# Reshaping a helical minibinder against a bacterial DUF59 protein

The starting design is an 81-residue minibinder that lays two helices against its target, a bacterial DUF59 domain-containing protein.

Target sequence: MGLKDWFNRKAAEIAEEDKERKMRLERDIIMALRQVYDPEIPVNVYDLGLIYEVKVDDDHNVYIQMTLTAPNCPMADYVMEQVRTAVEDVPGVVSAKIDLVFEPVWDKSRMSEEALVELGLDD

Starting design: SRAQLEAIGTALLETGARIRRALYEVRRRKHRAERALEKHGRPEDRRKIKRLSPAEKILERELKQMEKIIAGFKAFLEALD

Computed backbone of the complex, before any changes:
């Protein structure tokens, strides 16, 4: 193997390690989200289906797109701050930006099977 | 020798990765101090930001320099092949 090809392969190995670290970070973020509860429905925001998108960029800044069970929730700021704090407390996260959206509209069909069973709604 | 060049190349790439991880940690600590300052107004958080900002700039400069060294080393290896 030529030296150039060796060096390119070595660089790719280090890049793959960074990718694996980023994937573990994404898993840890999801675990943290499962610790944040909706104030009205006793289910965490992830299993409620309130989290529409989780993106970790190459600089370890996190983007979260989320919604609420109702657009006029008086606890909206509280829930968003709980989400931001939980994600930013994950080791390796530089910052988290929370994007509150109302499209697509949330409904109970977005809940995980586990949450439906726990609430007795799995009919 | 080939072994020596491989050792140098490995060290350059690993050093670049280490600098990048250090930069992420400084940015994380700075961001948390900025949020705490916004929330509580503590002088200790302002002092932390004042200390971390130069450290961030140093690491950014070192990372840029390392990226240039790595690119030059790659070009050097290409010329040898």
């Amino acid at each position: 193997m030529g030296l150039k090809d060796w060096f390119n392969r070595k660089a790719a190995e280090i890049a793959e390690e960074d990718k694996e670290r980023k994937m573990r970070l994404e898993r840890d973020i999801i675990m943290a989200l499962r610790q944040v509860y909706d104030p009205e429905i006793p289910v965490n925001v992830y299993d409620l289906g309130l989290i529409y998108e989780v993106k970790v960029d190459d600089d370890h800044n996190v983007y979260i797109q989320m919604t609420l069970t109702a657009p006029n929730c008086p606890m909206a700021d509280y829930v968003m701050e709980q989400v931001r704090t939980a994600v930013e407390d994950v080791p390796g996260v530089v910052s988290a930006k929370i994007d509150l959206v109302f499209e697509p509209v949330w409904d109970k069909s977005r809940m995980s099977e586990e949450a439906l069973v726990e609430l007795g709604l799995d009919d | 020798s080939r072994a020596q060049l491989e050792a140098i190349g490995t060290a350059l790439l690993e050093t670049g990765a280490r600098i990048r991880r250090a930069l992420y940690e400084v940015r994380r600590r700075k961001h948390r101090a900025e949020r705490a300052l916004e929330k509580h107004g503590r002088p200790e958080d302002r002092r932390k930001i004042k200390r971390l900002s130069p450290a961030e700039k140093i690491l950014e400069r070192e990372l840029k320099q390392m990226e240039k060294i790595i690119a030059g080393f790659k070009a050097f290896l290409e010329a040898l092949d």

The binder's first helix runs along the target's N-terminal helix, where binder Leu13 nestles among target Phe7, Lys10, Ala11 and Ile14. It continues past target His60 and Val94 to an acidic patch formed by target Glu88 and Asp89. The second helix covers target Leu3, Lys4 and Phe7.

All structures and outcomes here come from a structure prediction model, with nothing measured by experiment. Each design makes substitutions in the binder and is compared with the running best, initially the starting design.

## Arg27→Gln + Arg32→Lys + Leu77→Asn + Glu78→Tyr

In the binder, Arg27 grazes target Asp59 and Val94, and Arg32 forms a salt bridge with target Asp89. Leu77 rests against target Leu3 and Phe7, and Glu78 against target Lys4.

The calculation strongly disfavors the combination. No reliable placement of the binder emerges. Putting polar asparagine against two hydrophobic side chains is a plausible cause, but the four substitutions cannot be separated.

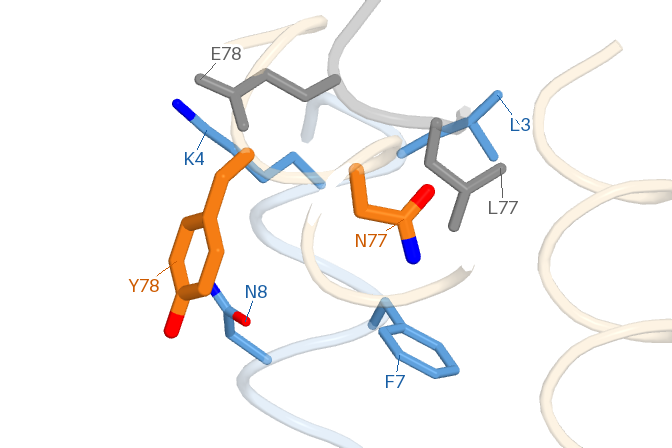
Leu77→Asn + Glu78→Tyr overlaid on the earlier pose near target Leu3, Lys4, Phe7 and Asn8, with old side chains gray, new ones orange and target residues blue. Dashes in these pictures mark polar contacts in a single prediction; only those that persist from model to model count as bonds in the text.

## Arg21→Tyr

Binder Arg21 sits close to another positive charge, the target's own Arg21.

Tyrosine is expected to help, and this design becomes the running best. It hydrogen-bonds to target Asp18 and lies against target Asp18, Arg21 and His60, while binder Arg20 gains a salt bridge to the same aspartate. The benefit probably combines relief of charge repulsion with a ring that can both pack and hydrogen-bond.

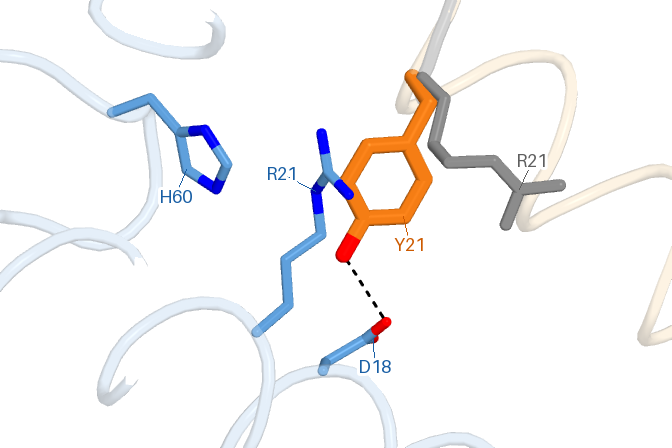
Arg21→Tyr beside target Asp18, Arg21 and His60.

## Ala17→Leu + Phe73→Tyr

Binder Ala17 scarcely reaches target Ile14, while Phe73 leans on target Phe7.

The calculation favors the pair, and both are carried forward. Leu17 meets target Ile14 and Asp18, whereas Tyr73 only brushes target Phe7. Binder Glu78 gains a salt bridge to target Lys4, and Leu80 reaches target Leu3. Leucine may fill space that alanine leaves empty, although its effect is not isolated.

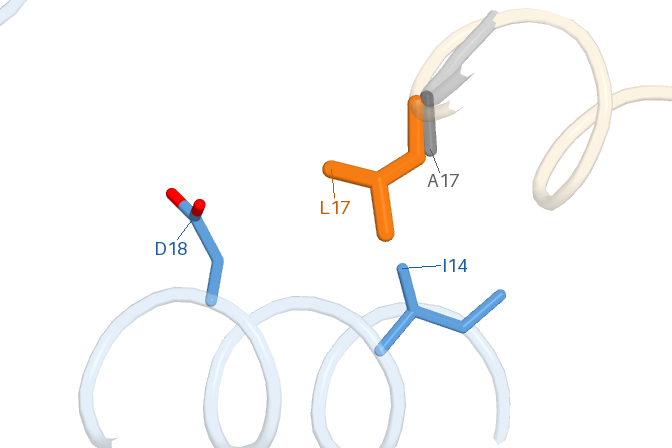
Ala17→Leu beside target Ile14 and Asp18.

## Glu6→Asp + Lys74→Arg + Leu77→Ile + Glu78→Asp

Binder Glu6 touches target Trp6, and Lys74 contacts target Phe7 and Asn8. Leu77 covers target Leu3 and Phe7, and Glu78 pairs with target Lys4.

Together these substitutions are expected to hurt, and they are dropped. The new residues keep the same neighbors, but the salt bridge at position 78 disappears, and binder Leu80 and Asp81 lose contacts near the target's N-terminus. Even conservative changes in length and branching may disturb how a helix end sits.

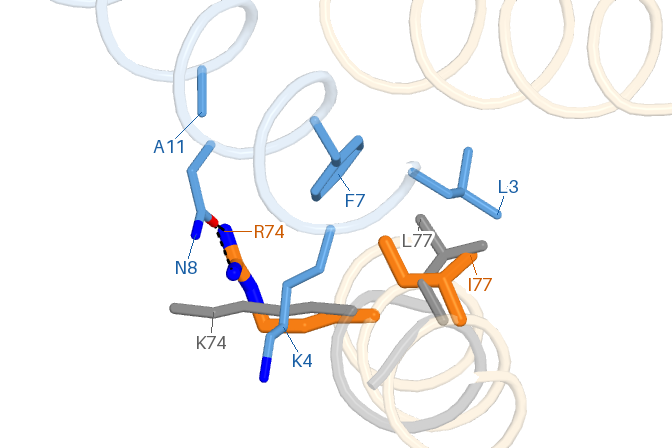
Leu77→Ile + Lys74→Arg near target Leu3, Lys4, Phe7 and Asn8.

## Arg20→Lys + Tyr24→Ile + Lys74→Ser + Leu77→Ala

Binder Arg20 now only grazes target Asp18. Tyr24 lies on target Asp59 and His60 and hydrogen-bonds to the backbone of target Asp58. Lys74 contacts target Phe7 and Asn8, and Leu77 covers target Leu3 and Phe7.

This design is favored by the calculation and becomes the running best. Lys20 forms salt bridges with target Asp18 and Asp58, and Ile24 preserves the tyrosine's packing. Ser74 touches target Phe7, and Ala77 fits against target Leu3 and Lys4. Better charge pairing and a less bulky second helix may both contribute, but no single substitution can be credited.

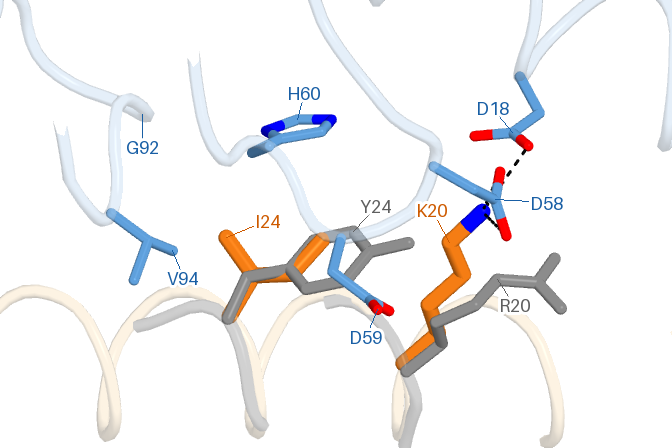
Tyr24→Ile + Arg20→Lys near target Asp18, Asp58, Asp59 and His60.

## Arg32→Lys + Arg35→Val

Binder Arg32 pairs with target Asp89 and hydrogen-bonds to the backbone of target Glu88. Arg35 forms a salt bridge with that glutamate but also lies against the positive target Arg84.

The calculation finds little difference, so the running best stands. Lys32 keeps its salt bridge, while Val35 hardly reaches the target. Removing an attraction and a repulsion together may leave the balance unchanged.

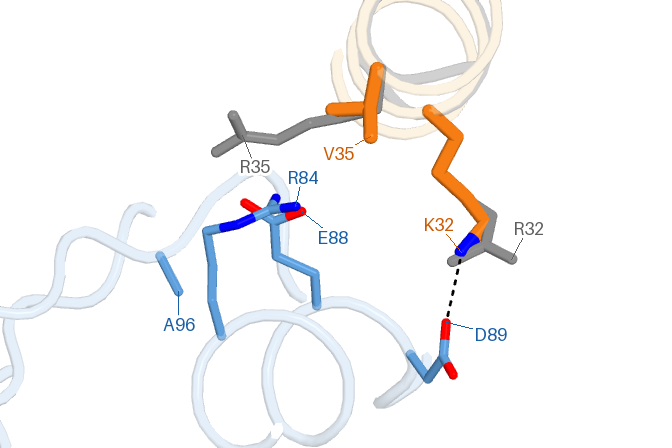
Arg35→Val + Arg32→Lys near target Arg84, Glu88 and Asp89.

## Leu5→Arg + Tyr73→Arg

In the running best, binder Leu5 rests on target Leu3, and Tyr73 on target Phe7.

The pair is disfavored by the calculation and set aside. Both arginines keep those partners, though binder Arg2 loses its hydrogen bond to target Gly2 and Ile24 leaves target Asp59. A likely cost is placing charged groups against hydrophobic surface, where they lose water without finding an opposite charge.

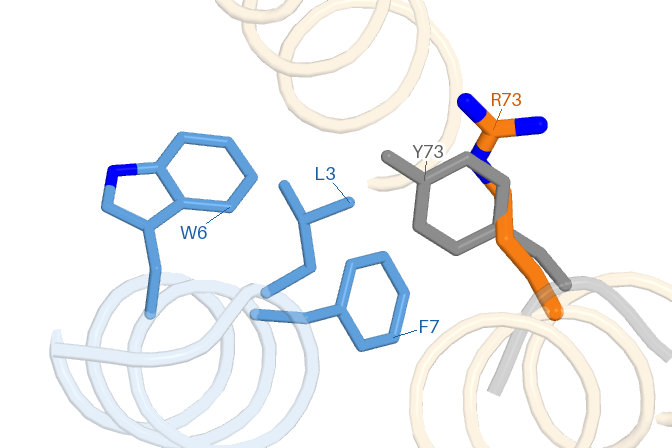
Tyr73→Arg beside target Leu3, Trp6 and Phe7.

## Leu5→Phe + Tyr73→Phe

The same binder residues, Leu5 on target Leu3 and Tyr73 on target Phe7, both become phenylalanine.

Predicted binding is essentially unchanged, and neither is adopted. Phe5 touches target Leu3 and Trp6, and Phe73 stays on target Phe7. Set beside the arginine design, this suggests that nonpolar surface suits this patch and that the tyrosine hydroxyl is dispensable.

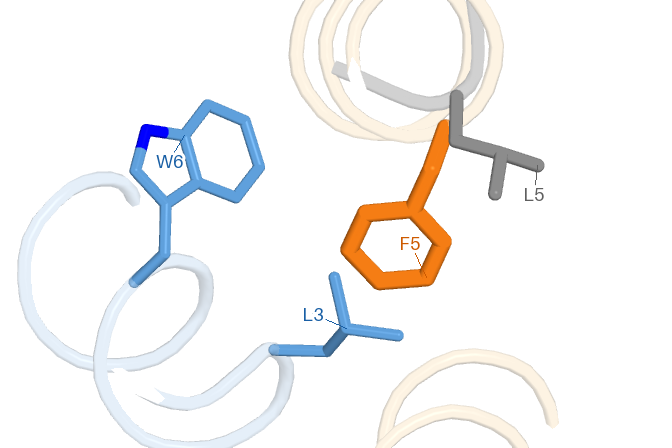
Leu5→Phe beside target Leu3 and Trp6.

## Leu13→Val + Glu78→Leu

Binder Leu13 sits among target Phe7, Lys10, Ala11 and Ile14, while Glu78 pairs with target Lys4.

These substitutions are expected to hurt badly and are discarded. Val13 reaches only target Ile14, Leu78 cannot form a salt bridge, and binder Leu17, Lys20 and Ile70 lose contacts too. Valine is probably too short to fill the leucine's niche, although the two substitutions are not tested apart.

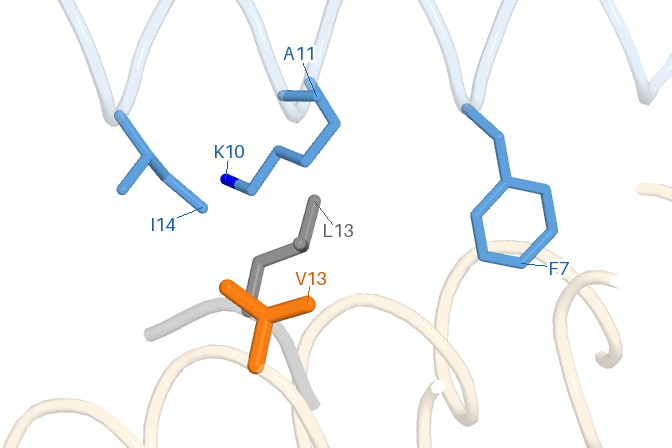
Leu13→Val among target Phe7, Lys10, Ala11 and Ile14.

## Glu6→Asp + Arg28→His + Tyr73→Trp + Glu78→Met

Binder Arg28 stretches along target Gly92, Val93 and Val94. Binder Glu6, Tyr73 and Glu78 contact target Trp6, Phe7 and Lys4, respectively.

The calculation disfavors this design, leaving the running best in place. His28 shifts to target Asp89 and Pro91 and hydrogen-bonds to the backbone of target Val93. The others keep their partners, though Met78 lacks the salt bridge. These scattered changes point to no single cause.

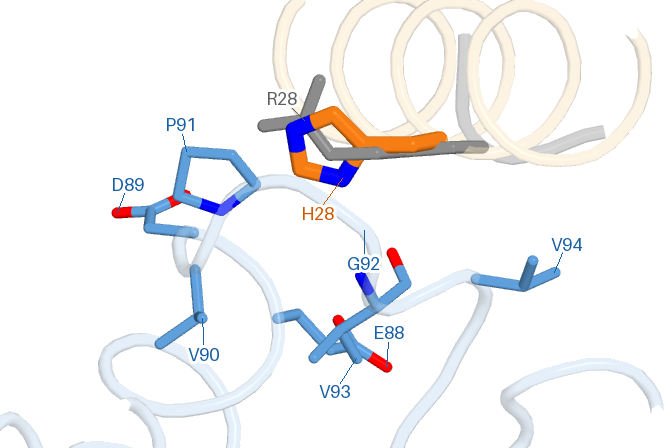
Arg28→His beside the target segment from Glu88 to Val94.

## Arg35→Val + Ile58→Arg

Binder Arg35 contacts target Arg84 and Glu88, whereas binder Ile58 has no consistent target partner.

The computed effect is neutral, and the pair is not kept. Val35 again makes only glancing contact, and Arg58 finds no steady partner either. This supports the inference that binder Arg35 contributes little overall.

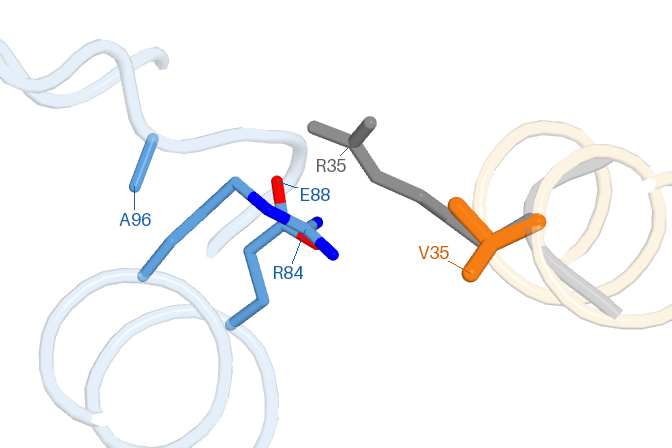
Arg35→Val near target Arg84, Glu88 and Ala96.

## Glu6→Asp + Tyr21→Glu + Arg27→Lys + Ala77→Tyr

Binder Tyr21 hydrogen-bonds to target Asp18 and lies against target Arg21 and His60. Glu6 touches target Trp6, Arg27 meets target Val94, and Ala77 abuts target Leu3 and Lys4.

The set is heavily disfavored by the calculation and is dropped. Yet Glu21 forms a salt bridge with target Arg21, Lys27 forms another with target Asp59, and Tyr77 extends to target Trp6 and Phe7. Glutamate may be poorly suited beside the acidic target Asp18, and Tyr77 may crowd its site. Added contacts do not guarantee stronger predicted binding.

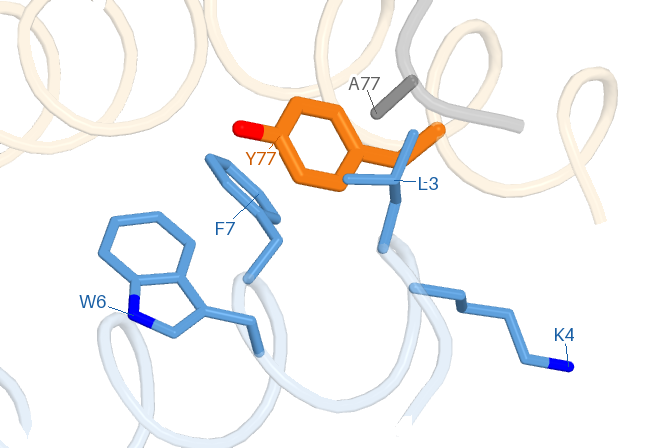
Ala77→Tyr among target Leu3, Lys4, Trp6 and Phe7.

## Arg2→Ser + Glu6→Met

Binder Arg2 hydrogen-bonds to the backbone of target Met1 and Gly2 and touches target Leu3. Glu6 lies on target Trp6.

The calculation has no clear preference, so the running best remains. Ser2 makes no lasting contact, while Met6 stays on the tryptophan. Hydrogen bonds to a chain end may be worth little because such ends are often mobile.

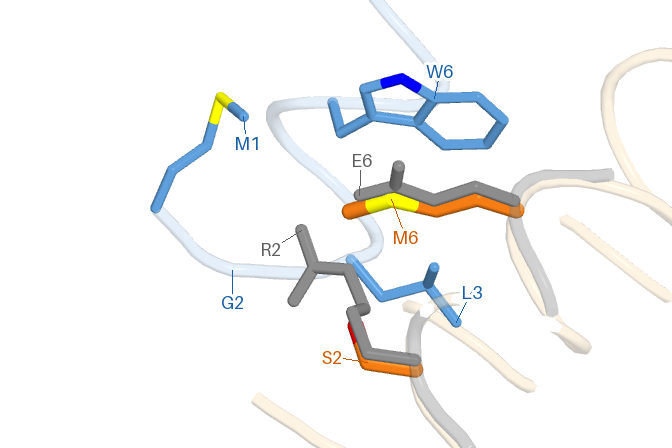
Arg2→Ser + Glu6→Met near target Met1, Gly2, Leu3 and Trp6.

## Leu5→Phe + Tyr21→His

Binder Leu5 contacts target Leu3, and Tyr21 engages target Asp18, Arg21 and His60.

The pair is expected neither to help nor to hurt, and it is not adopted. Phe5 again adds target Trp6. His21 loses target His60 but keeps the hydrogen bond to target Asp18 and the packing against target Arg21, suggesting that another hydrogen-bonding ring can serve here.

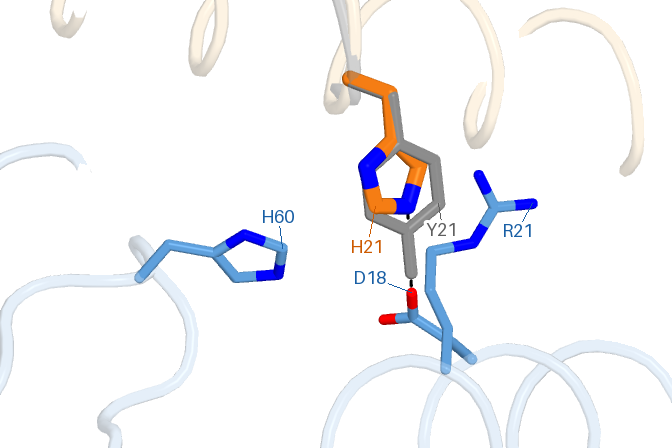
Tyr21→His beside target Asp18, Arg21 and His60.

## Arg32→Lys + Arg35→Tyr

Binder Arg32 engages target Glu88 and Asp89, and Arg35 contacts target Arg84 and Glu88.

Modelled binding stays about level, and the running best is retained. Lys32 reproduces the arginine's interactions. Tyr35 gives up the salt bridge for hydrogen bonds to target Glu81 and Arg84, apparently an even trade.

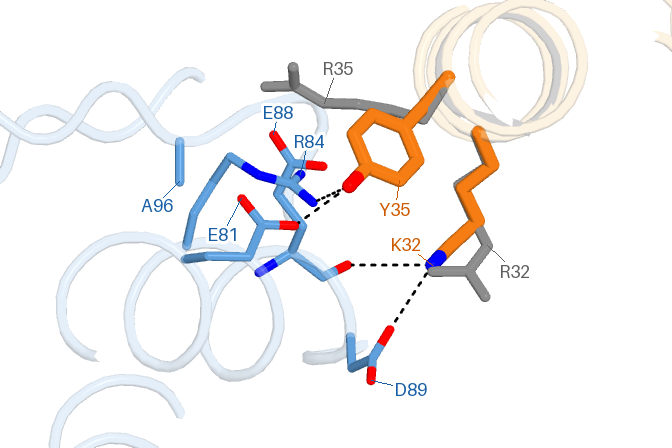
Arg35→Tyr + Arg32→Lys near target Glu81, Arg84, Glu88 and Asp89.

## Arg32→Lys + Glu78→Gly

Binder Arg32 and Glu78 form salt bridges with target Asp89 and Lys4, respectively.

The calculation registers little change, and neither substitution is kept. Lys32 maintains its pairing, while Gly78 almost loses contact. The salt bridge to target Lys4 thus seems dispensable, which strengthens the suspicion that valine causes the earlier loss with Leu13→Val + Glu78→Leu.

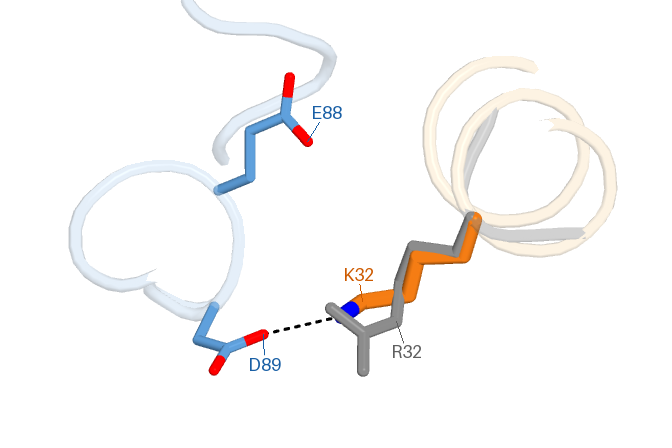
Arg32→Lys beside target Glu88 and Asp89.

## Arg28→Met

Binder Arg28 runs along the loop containing target Gly92, Val93 and Val94.

Methionine is computed to do about as well, so arginine stays. Met28 lies against target Gly92 and Val94, and binder Arg32 exchanges its salt bridge for additional backbone hydrogen bonds. A long, flexible side chain probably matters more at position 28 than a charge.

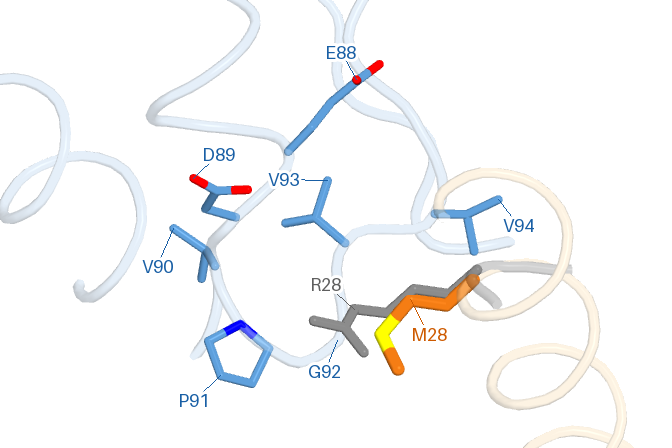
Arg28→Met beside the target segment from Glu88 to Val94.

## Thr10→Trp + Leu13→Glu + Arg28→Tyr + Arg35→Tyr

Binder Thr10 touches target Lys10, and Leu13 fills the niche between target Phe7 and Ile14. Arg28 follows the loop around target Val93, and Arg35 meets target Arg84 and Glu88.

The calculation disfavors this design by a wide margin, and it is discarded. The model cannot place the binder reliably, so the new contacts are unknown. Burying a negative charge at position 13 is a likely problem, though the bulky rings at positions 10 and 28 may contribute.

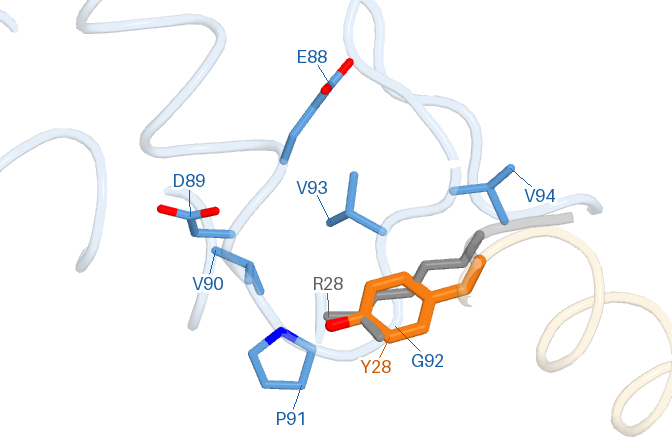
Arg28→Tyr shown with the target segment from Glu88 to Val94.

## The final design

The overall best carries Ala17→Leu + Arg20→Lys + Arg21→Tyr + Tyr24→Ile + Phe73→Tyr + Lys74→Ser + Leu77→Ala. The calculation strongly favors it over the start and predicts its interface with confidence.

Final sequence: SRAQLEAIGTALLETGLRIKYALIEVRRRKHRAERALEKHGRPEDRRKIKRLSPAEKILERELKQMEKIIAGYSAFAEALD

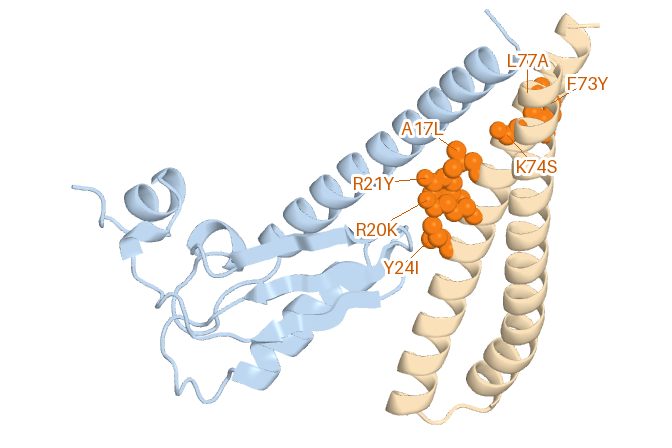
The final complex, with the target pale blue, the binder pale orange and side chains that differ from the start as orange spheres.

## What this target wants from a binder

The predictions favor an interface centered on the binder's first helix. Leucines at positions 13 and 17 cover the target helix around its Ile14, lysine at 20 reaches target Asp18 and Asp58, and isoleucine at 24 lies on target Asp59 and His60. Position 21 suits a hydrogen-bonding ring such as tyrosine or histidine, and Arg21→Tyr is the only gain traced to a single substitution.

Around target Leu3 and Phe7, the favored designs have a hydrophobic residue at binder position 5, phenylalanine or tyrosine at 73, and small residues at 74 and 77. Binder positions 2, 35 and 78 appear tolerant, 28 accepts arginine or methionine, and 32 accepts arginine or lysine.

The predictions argue against a shorter or charged residue at 13, arginine or glutamate at 21, arginines at 5 and 73, and asparagine or tyrosine at 77. Aspartate at 6 also appears only in disfavored designs. Most of these cautions come from combined substitutions, so they apply more firmly to the combinations than to any one residue.